The target is an acyl carrier protein from Streptomycetaceae.

Target sequence: MDQVTERIAAVLTGKFDVPADLITARASFQDLDLDSLSVVELYVTLQEEWGVPLDAEAATGDVTVGELADEVRTLLDGRRPGDD

Starting antibody Fv, numbered sequentially along each chain: VH: EVQLQESGPSLVKPSQTLSLTCSVTGDSVTRFVWSWIRKFPGNKLEYMGYIAANGSTLYHPSLKSRISITRDTSKNQYYLQLNSVTTEDTATYYCARYSGTYWGQGTSVTVSS VL: DIVLTQSPATLSVTPGDSVSLSCRASQSVSNSLHWYQQKSHESPRLLIKYATTLMSGIPSRFSGSGSGTDFTLSINSVETEDFGMYFCQQSFKLLLTFGGGTKLEIK

All structures here are predicted, and the binding outcomes come from scoring their interfaces, not from measurement.

## Design 1

Problem: What does light K49Y, in the framework, do to the starting design?

Solution: It is expected to reduce affinity. Light K49 forms a salt bridge with target D33, which neutral tyrosine cannot replace. Losing that charge pair may matter, though the variant has no reliable pose to confirm it.

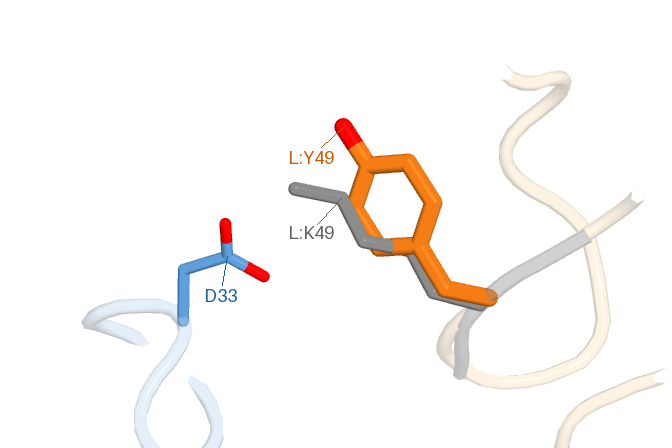
Light K49Y, overlaid on the earlier pose near target D33, with the old side chain gray, the new orange and target residues blue. Each close-up shows one of several predicted models, with close polar atoms joined by dashes; the text goes by what most predictions agree on, which may be fewer bonds.

## Design 2

Problem: How does light S91G in CDR-L3 fare?

Solution: Predicted binding is essentially unchanged, so the starting design remains the current lead. Glycine loses contact with target D35 but keeps both backbone hydrogen bonds to target S36, suggesting that the main chain matters most here. Hydrogen bonds to target Q30, E41 and E48 disappear elsewhere without evident cost.

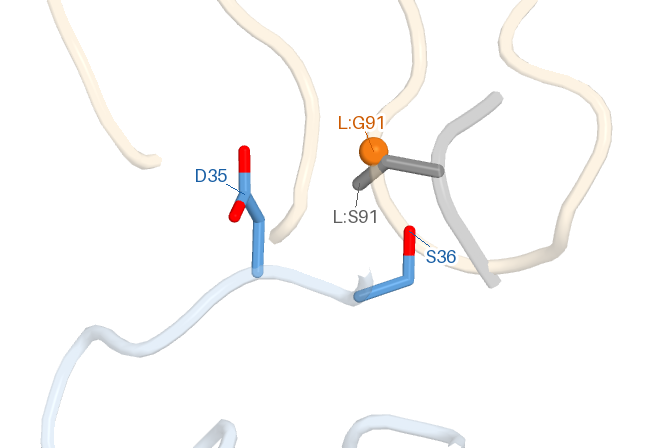
Light S91G beside target D35 and S36.

## Design 3

Problem: What follows from heavy N54T in CDR-H2?

Solution: This design is inferior by the score. Heavy N54 rests against target V44 and hydrogen-bonds to target E48. Shorter, branched threonine may fit less well, but its placement is uncertain.

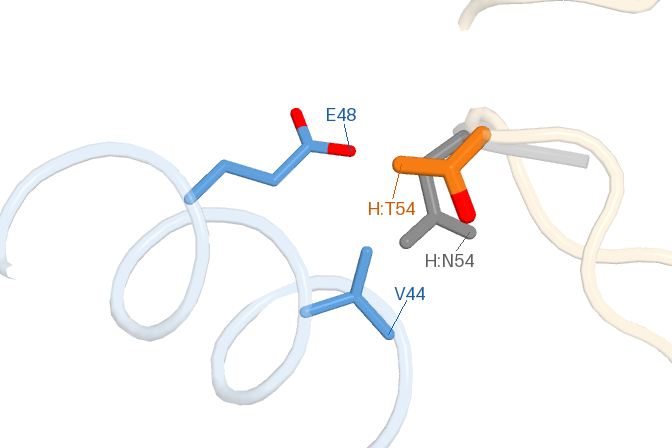
Heavy N54T, overlaid on the earlier pose near target V44 and E48.

## Design 4

Problem: How does heavy F32Y + heavy N54Y + heavy S99N + light S32D compare?

Solution: It is expected to be a weaker binder. The substitutions replace three hydrogen-bonding residues: heavy N54 (to target E48), heavy S99 (to target D35) and light S32 (to target Q30). No dependable pose emerges, and no single substitution can be blamed.

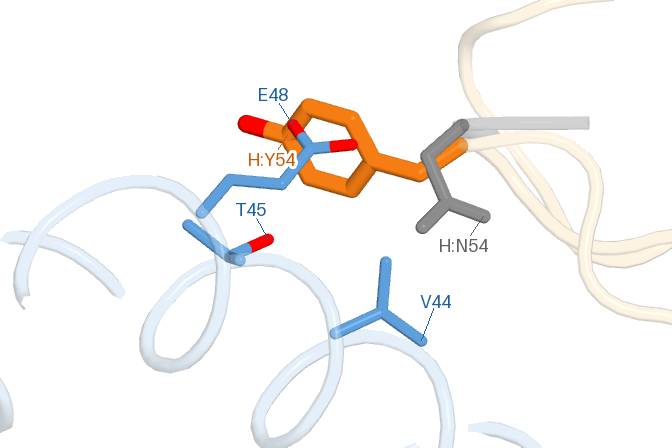
Heavy N54Y, overlaid on the earlier pose near target V44, T45 and E48.

## Design 5

Problem: What is the effect of heavy F32H in CDR-H1?

Solution: It is expected to enhance affinity greatly, and this becomes the current lead. Phenylalanine only grazes target K15 and E41, and histidine only grazes E41. A polar ring may suit this charged patch, but the contacts do not explain so large a gain.

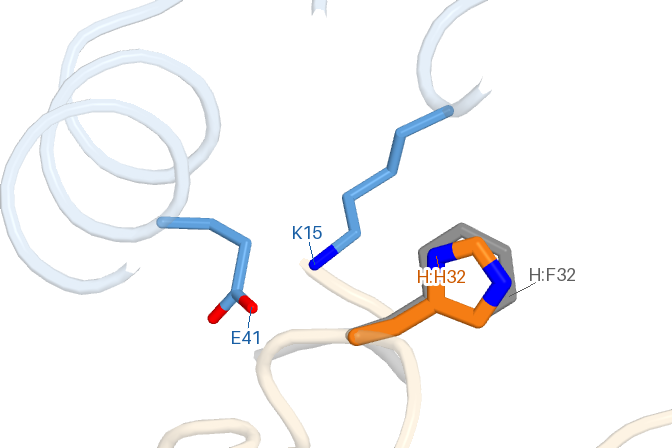
Heavy F32H near target K15 and E41.

## Design 6

Problem: How does heavy Y50W in CDR-H2 affect the current lead?

Solution: Predicted binding is weaker. Both rings lie against hydrophobic target L37 and V40, so the contacts leave the loss unexplained. Tryptophan's extra bulk may fit less comfortably.

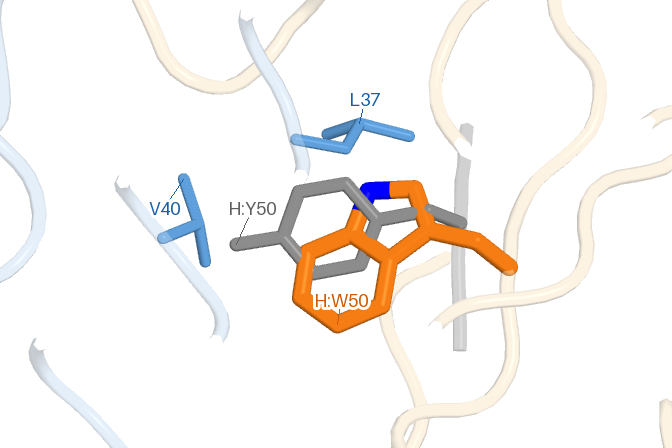
Heavy Y50W beside target L37 and V40.

## Design 7

Problem: What happens with light S91F?

Solution: This design is far inferior by the score. Serine sits against target D35, with its backbone bonded to target S36. The variant cannot be placed reliably, but since glycine is tolerated, a large ring probably crowds this close approach.

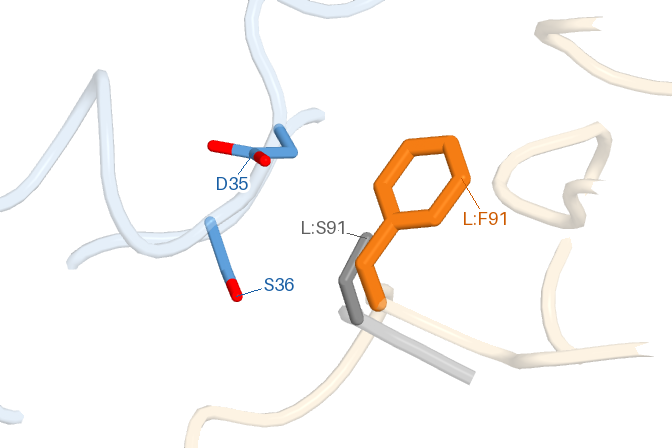
Light S91F near target D35 and S36.

## Design 8

Problem: What does heavy Y98Q in CDR-H3 do?

Solution: Predicted binding is stronger, and the substitution joins the current lead. Tyrosine's packing against target L37 and S38 gives way to a glutamine hydrogen bond with target E41. Heavy H32 now also bonds to E41, and light S30 rests against target Q30. Two donors to one carboxylate plausibly outweigh the lost packing.

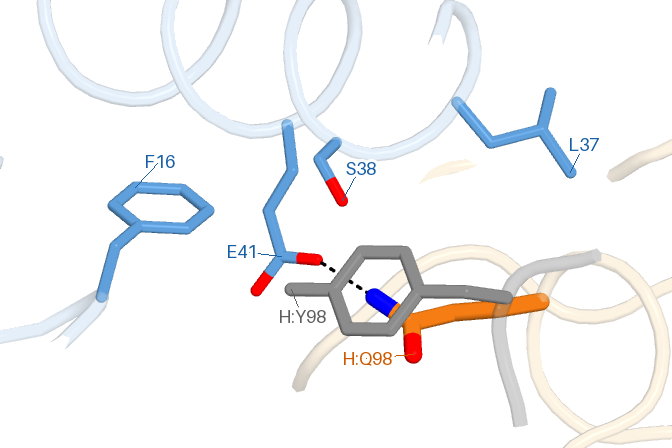
Heavy Y98Q among target F16, L37, S38 and E41.

## Design 9

Problem: How does heavy A53P in CDR-H2 fare?

Solution: The score is about level, and the current lead stays. Proline packs against target V44, which alanine only brushes, and heavy V33 gains a backbone hydrogen bond to target E41. Lost contacts, heavy L58 with target E57 and light F92 with target Q30, may offset these gains.

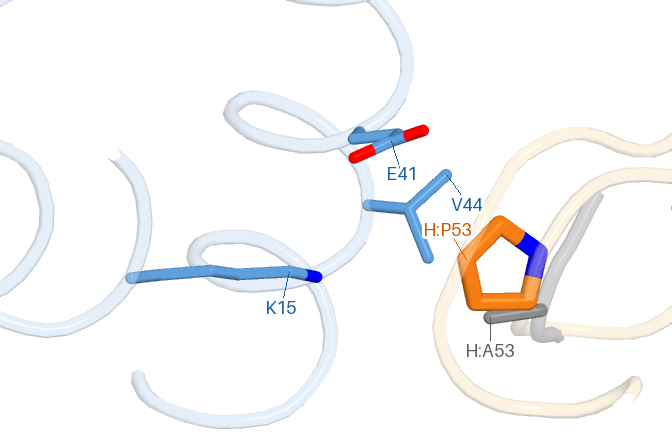
Heavy A53P near target K15, E41 and V44.

## Design 10

Problem: What comes of heavy Y50A + light S30G + light Y50G + light F92Y?

Solution: The combination is expected to reduce affinity. Light Y92 adds hydrogen bonds to the target's T60–D62 loop. However, heavy position 50 loses target L37 and V40, light position 50 loses target D33–D35, and light G30 scarcely reaches target Q30. Heavy H32 and Q98 also lose their bonds to target E41. Together, these losses appear to dominate.

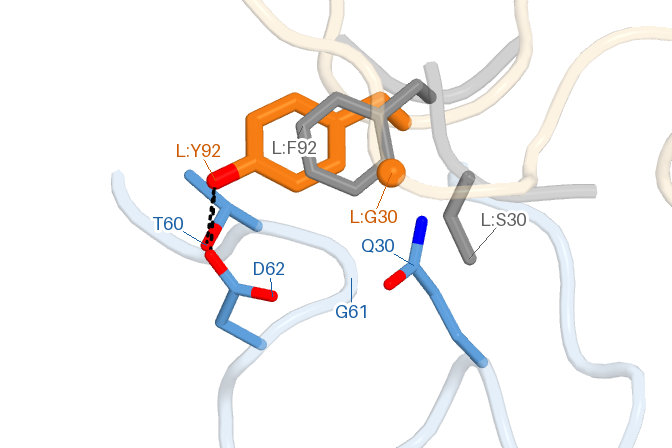
Light F92Y + light S30G with target Q30, T60, G61 and D62.

## Design 11

Problem: How does heavy Y50N + heavy S56T + heavy T57S + light F92Q compare?

Solution: It is expected to be a much weaker binder. Heavy S56 and T57 have little target contact to lose, whereas heavy Y50 covers target L37 and V40 and light F92 meets target Q30. Removing those rings is a plausible cause, though the pose is unresolved and neither substitution is isolated.

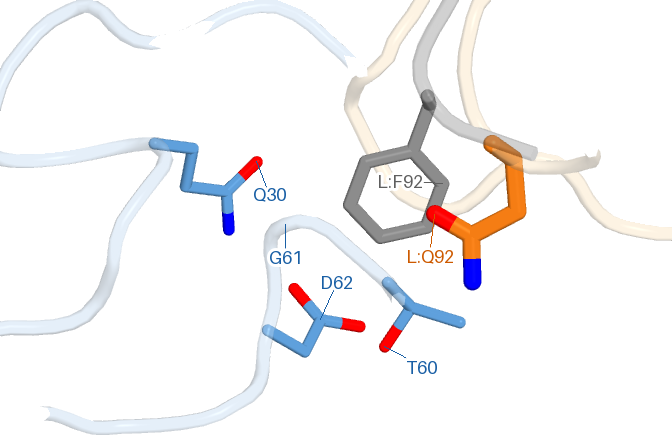
Light F92Q near target Q30, T60, G61 and D62.

## Design 12

Problem: What results from heavy R31E + heavy A53P + light Y50H + light K93R?

Solution: This design is superior by the score, and all four substitutions enter the current lead. Heavy P53 packs against target V44, and heavy V33 bonds through its backbone to target E41. In CDR-L2, light H50 keeps contact with target D33, including a hydrogen bond to its backbone, but gives up target L34 and D35. Heavy E31 only skims target K15 and E41, as light R93 does target S36 and T60. Heavy A53P alone is neutral, so the gain presumably needs at least one other substitution.

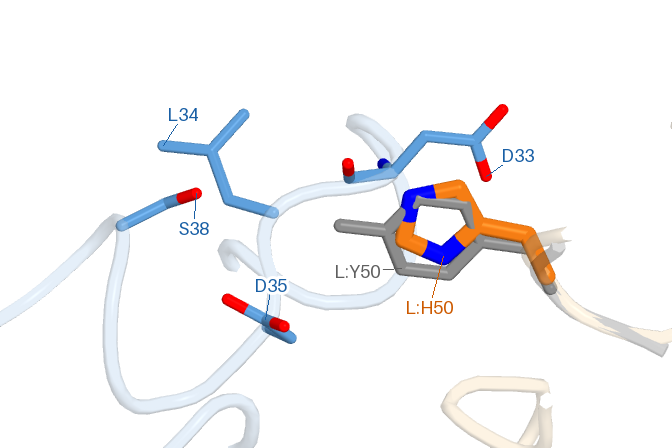
Light Y50H beside target D33, L34, D35 and S38.

## Design 13

Problem: What is the effect of heavy H32Y + heavy N54Y + heavy S99N + light H50Y?

Solution: Predicted binding is much weaker. Heavy Y32 still touches target E41 but loses the hydrogen bond, and heavy Y54 exchanges a bond to target Q47 for packing against target E48. Heavy N99 and light Y50 both gain contact with target D35. The lost bonds may matter more, though their effects cannot be separated.

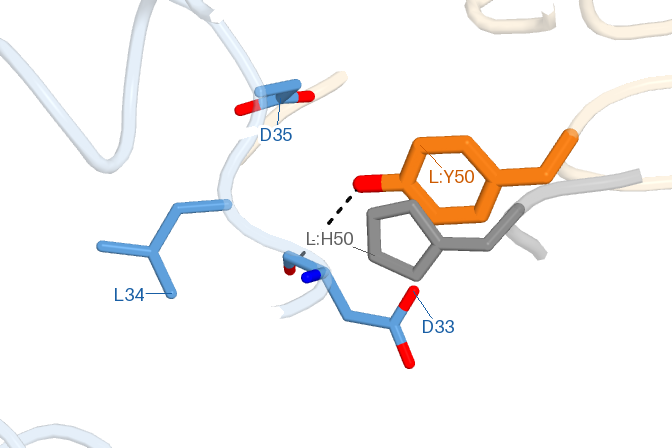
Light H50Y beside target D33, L34 and D35.

## Design 14

Problem: What does light L96V in CDR-L3 change?

Solution: It is expected to leave affinity about the same, and the current lead is kept. Both side chains pack against target L37, suggesting that a somewhat smaller hydrophobic group suffices.

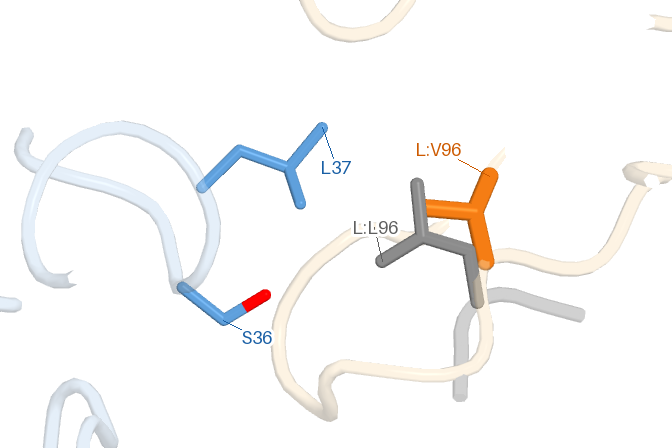
Light L96V near target S36 and L37.

## Design 15

Problem: How does heavy H32Y + heavy P53Y + heavy T57N + light F92Q fare?

Solution: By the score, it is far inferior. Heavy Y53 adds hydrogen bonds to target T45, and light Q92 to target Q30 and D62, while heavy N57 remains peripheral. However, heavy Y32 loses the bond to target E41, and heavy V33 loses target V40. All three designs with heavy Y32 score poorly, but each carries other substitutions too.

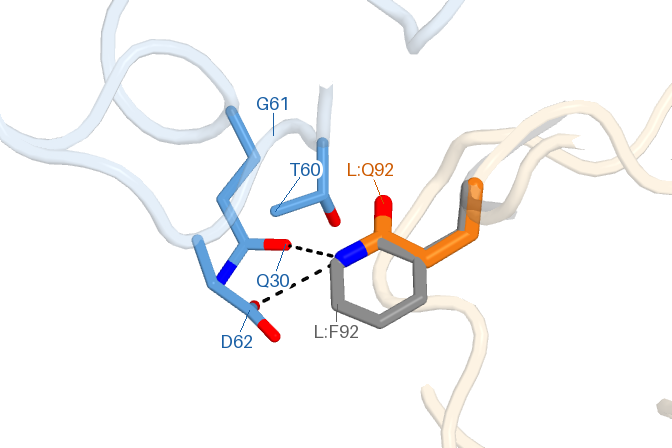
Light F92Q with target Q30, T60, G61 and D62.

## What the target favors

Design 12 is the best overall, carrying heavy R31E + F32H + A53P + Y98Q and light Y50H + K93R. Its predicted binding is much stronger than the starting design's, with moderate confidence in the modelled interface.

Final sequences: VH: EVQLQESGPSLVKPSQTLSLTCSVTGDSVTEHVWSWIRKFPGNKLEYMGYIAPNGSTLYHPSLKSRISITRDTSKNQYYLQLNSVTTEDTATYYCARQSGTYWGQGTSVTVSS VL: DIVLTQSPATLSVTPGDSVSLSCRASQSVSNSLHWYQQKSHESPRLLIKHATTLMSGIPSRFSGSGSGTDFTLSINSVETEDFGMYFCQQSFRLLLTFGGGTKLEIK

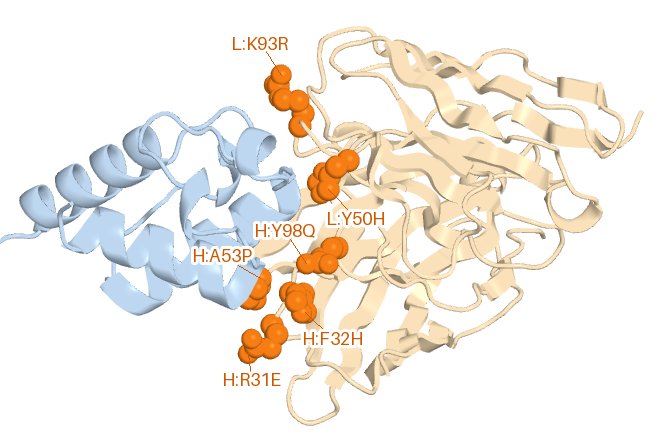
The final complex, with the target pale blue, the binder pale orange and side chains that differ from the start as orange spheres.

The predictions favor hydrophobic cover for target L37, V40 and V44, supplied by heavy V33, Y50 and P53 and light L94 and L96. Beside that patch, they favor hydrogen-bond donors to target E41: histidine at heavy 32 and glutamine at heavy 98.

Along target Q30–S36, the modelled interface relies on polar groups from light S30, N31 and H50, and on a small residue at light 91 whose backbone can reach target S36. Lysine at light 49 and asparagine at heavy 54 score better than the replacements tried.

The predictions disfavor a bulky ring at light 91, tryptophan at heavy 50 and, less certainly, small residues at heavy 50 or tyrosine at heavy 32. They also argue against gaining peripheral hydrogen bonds at the expense of those to target E41.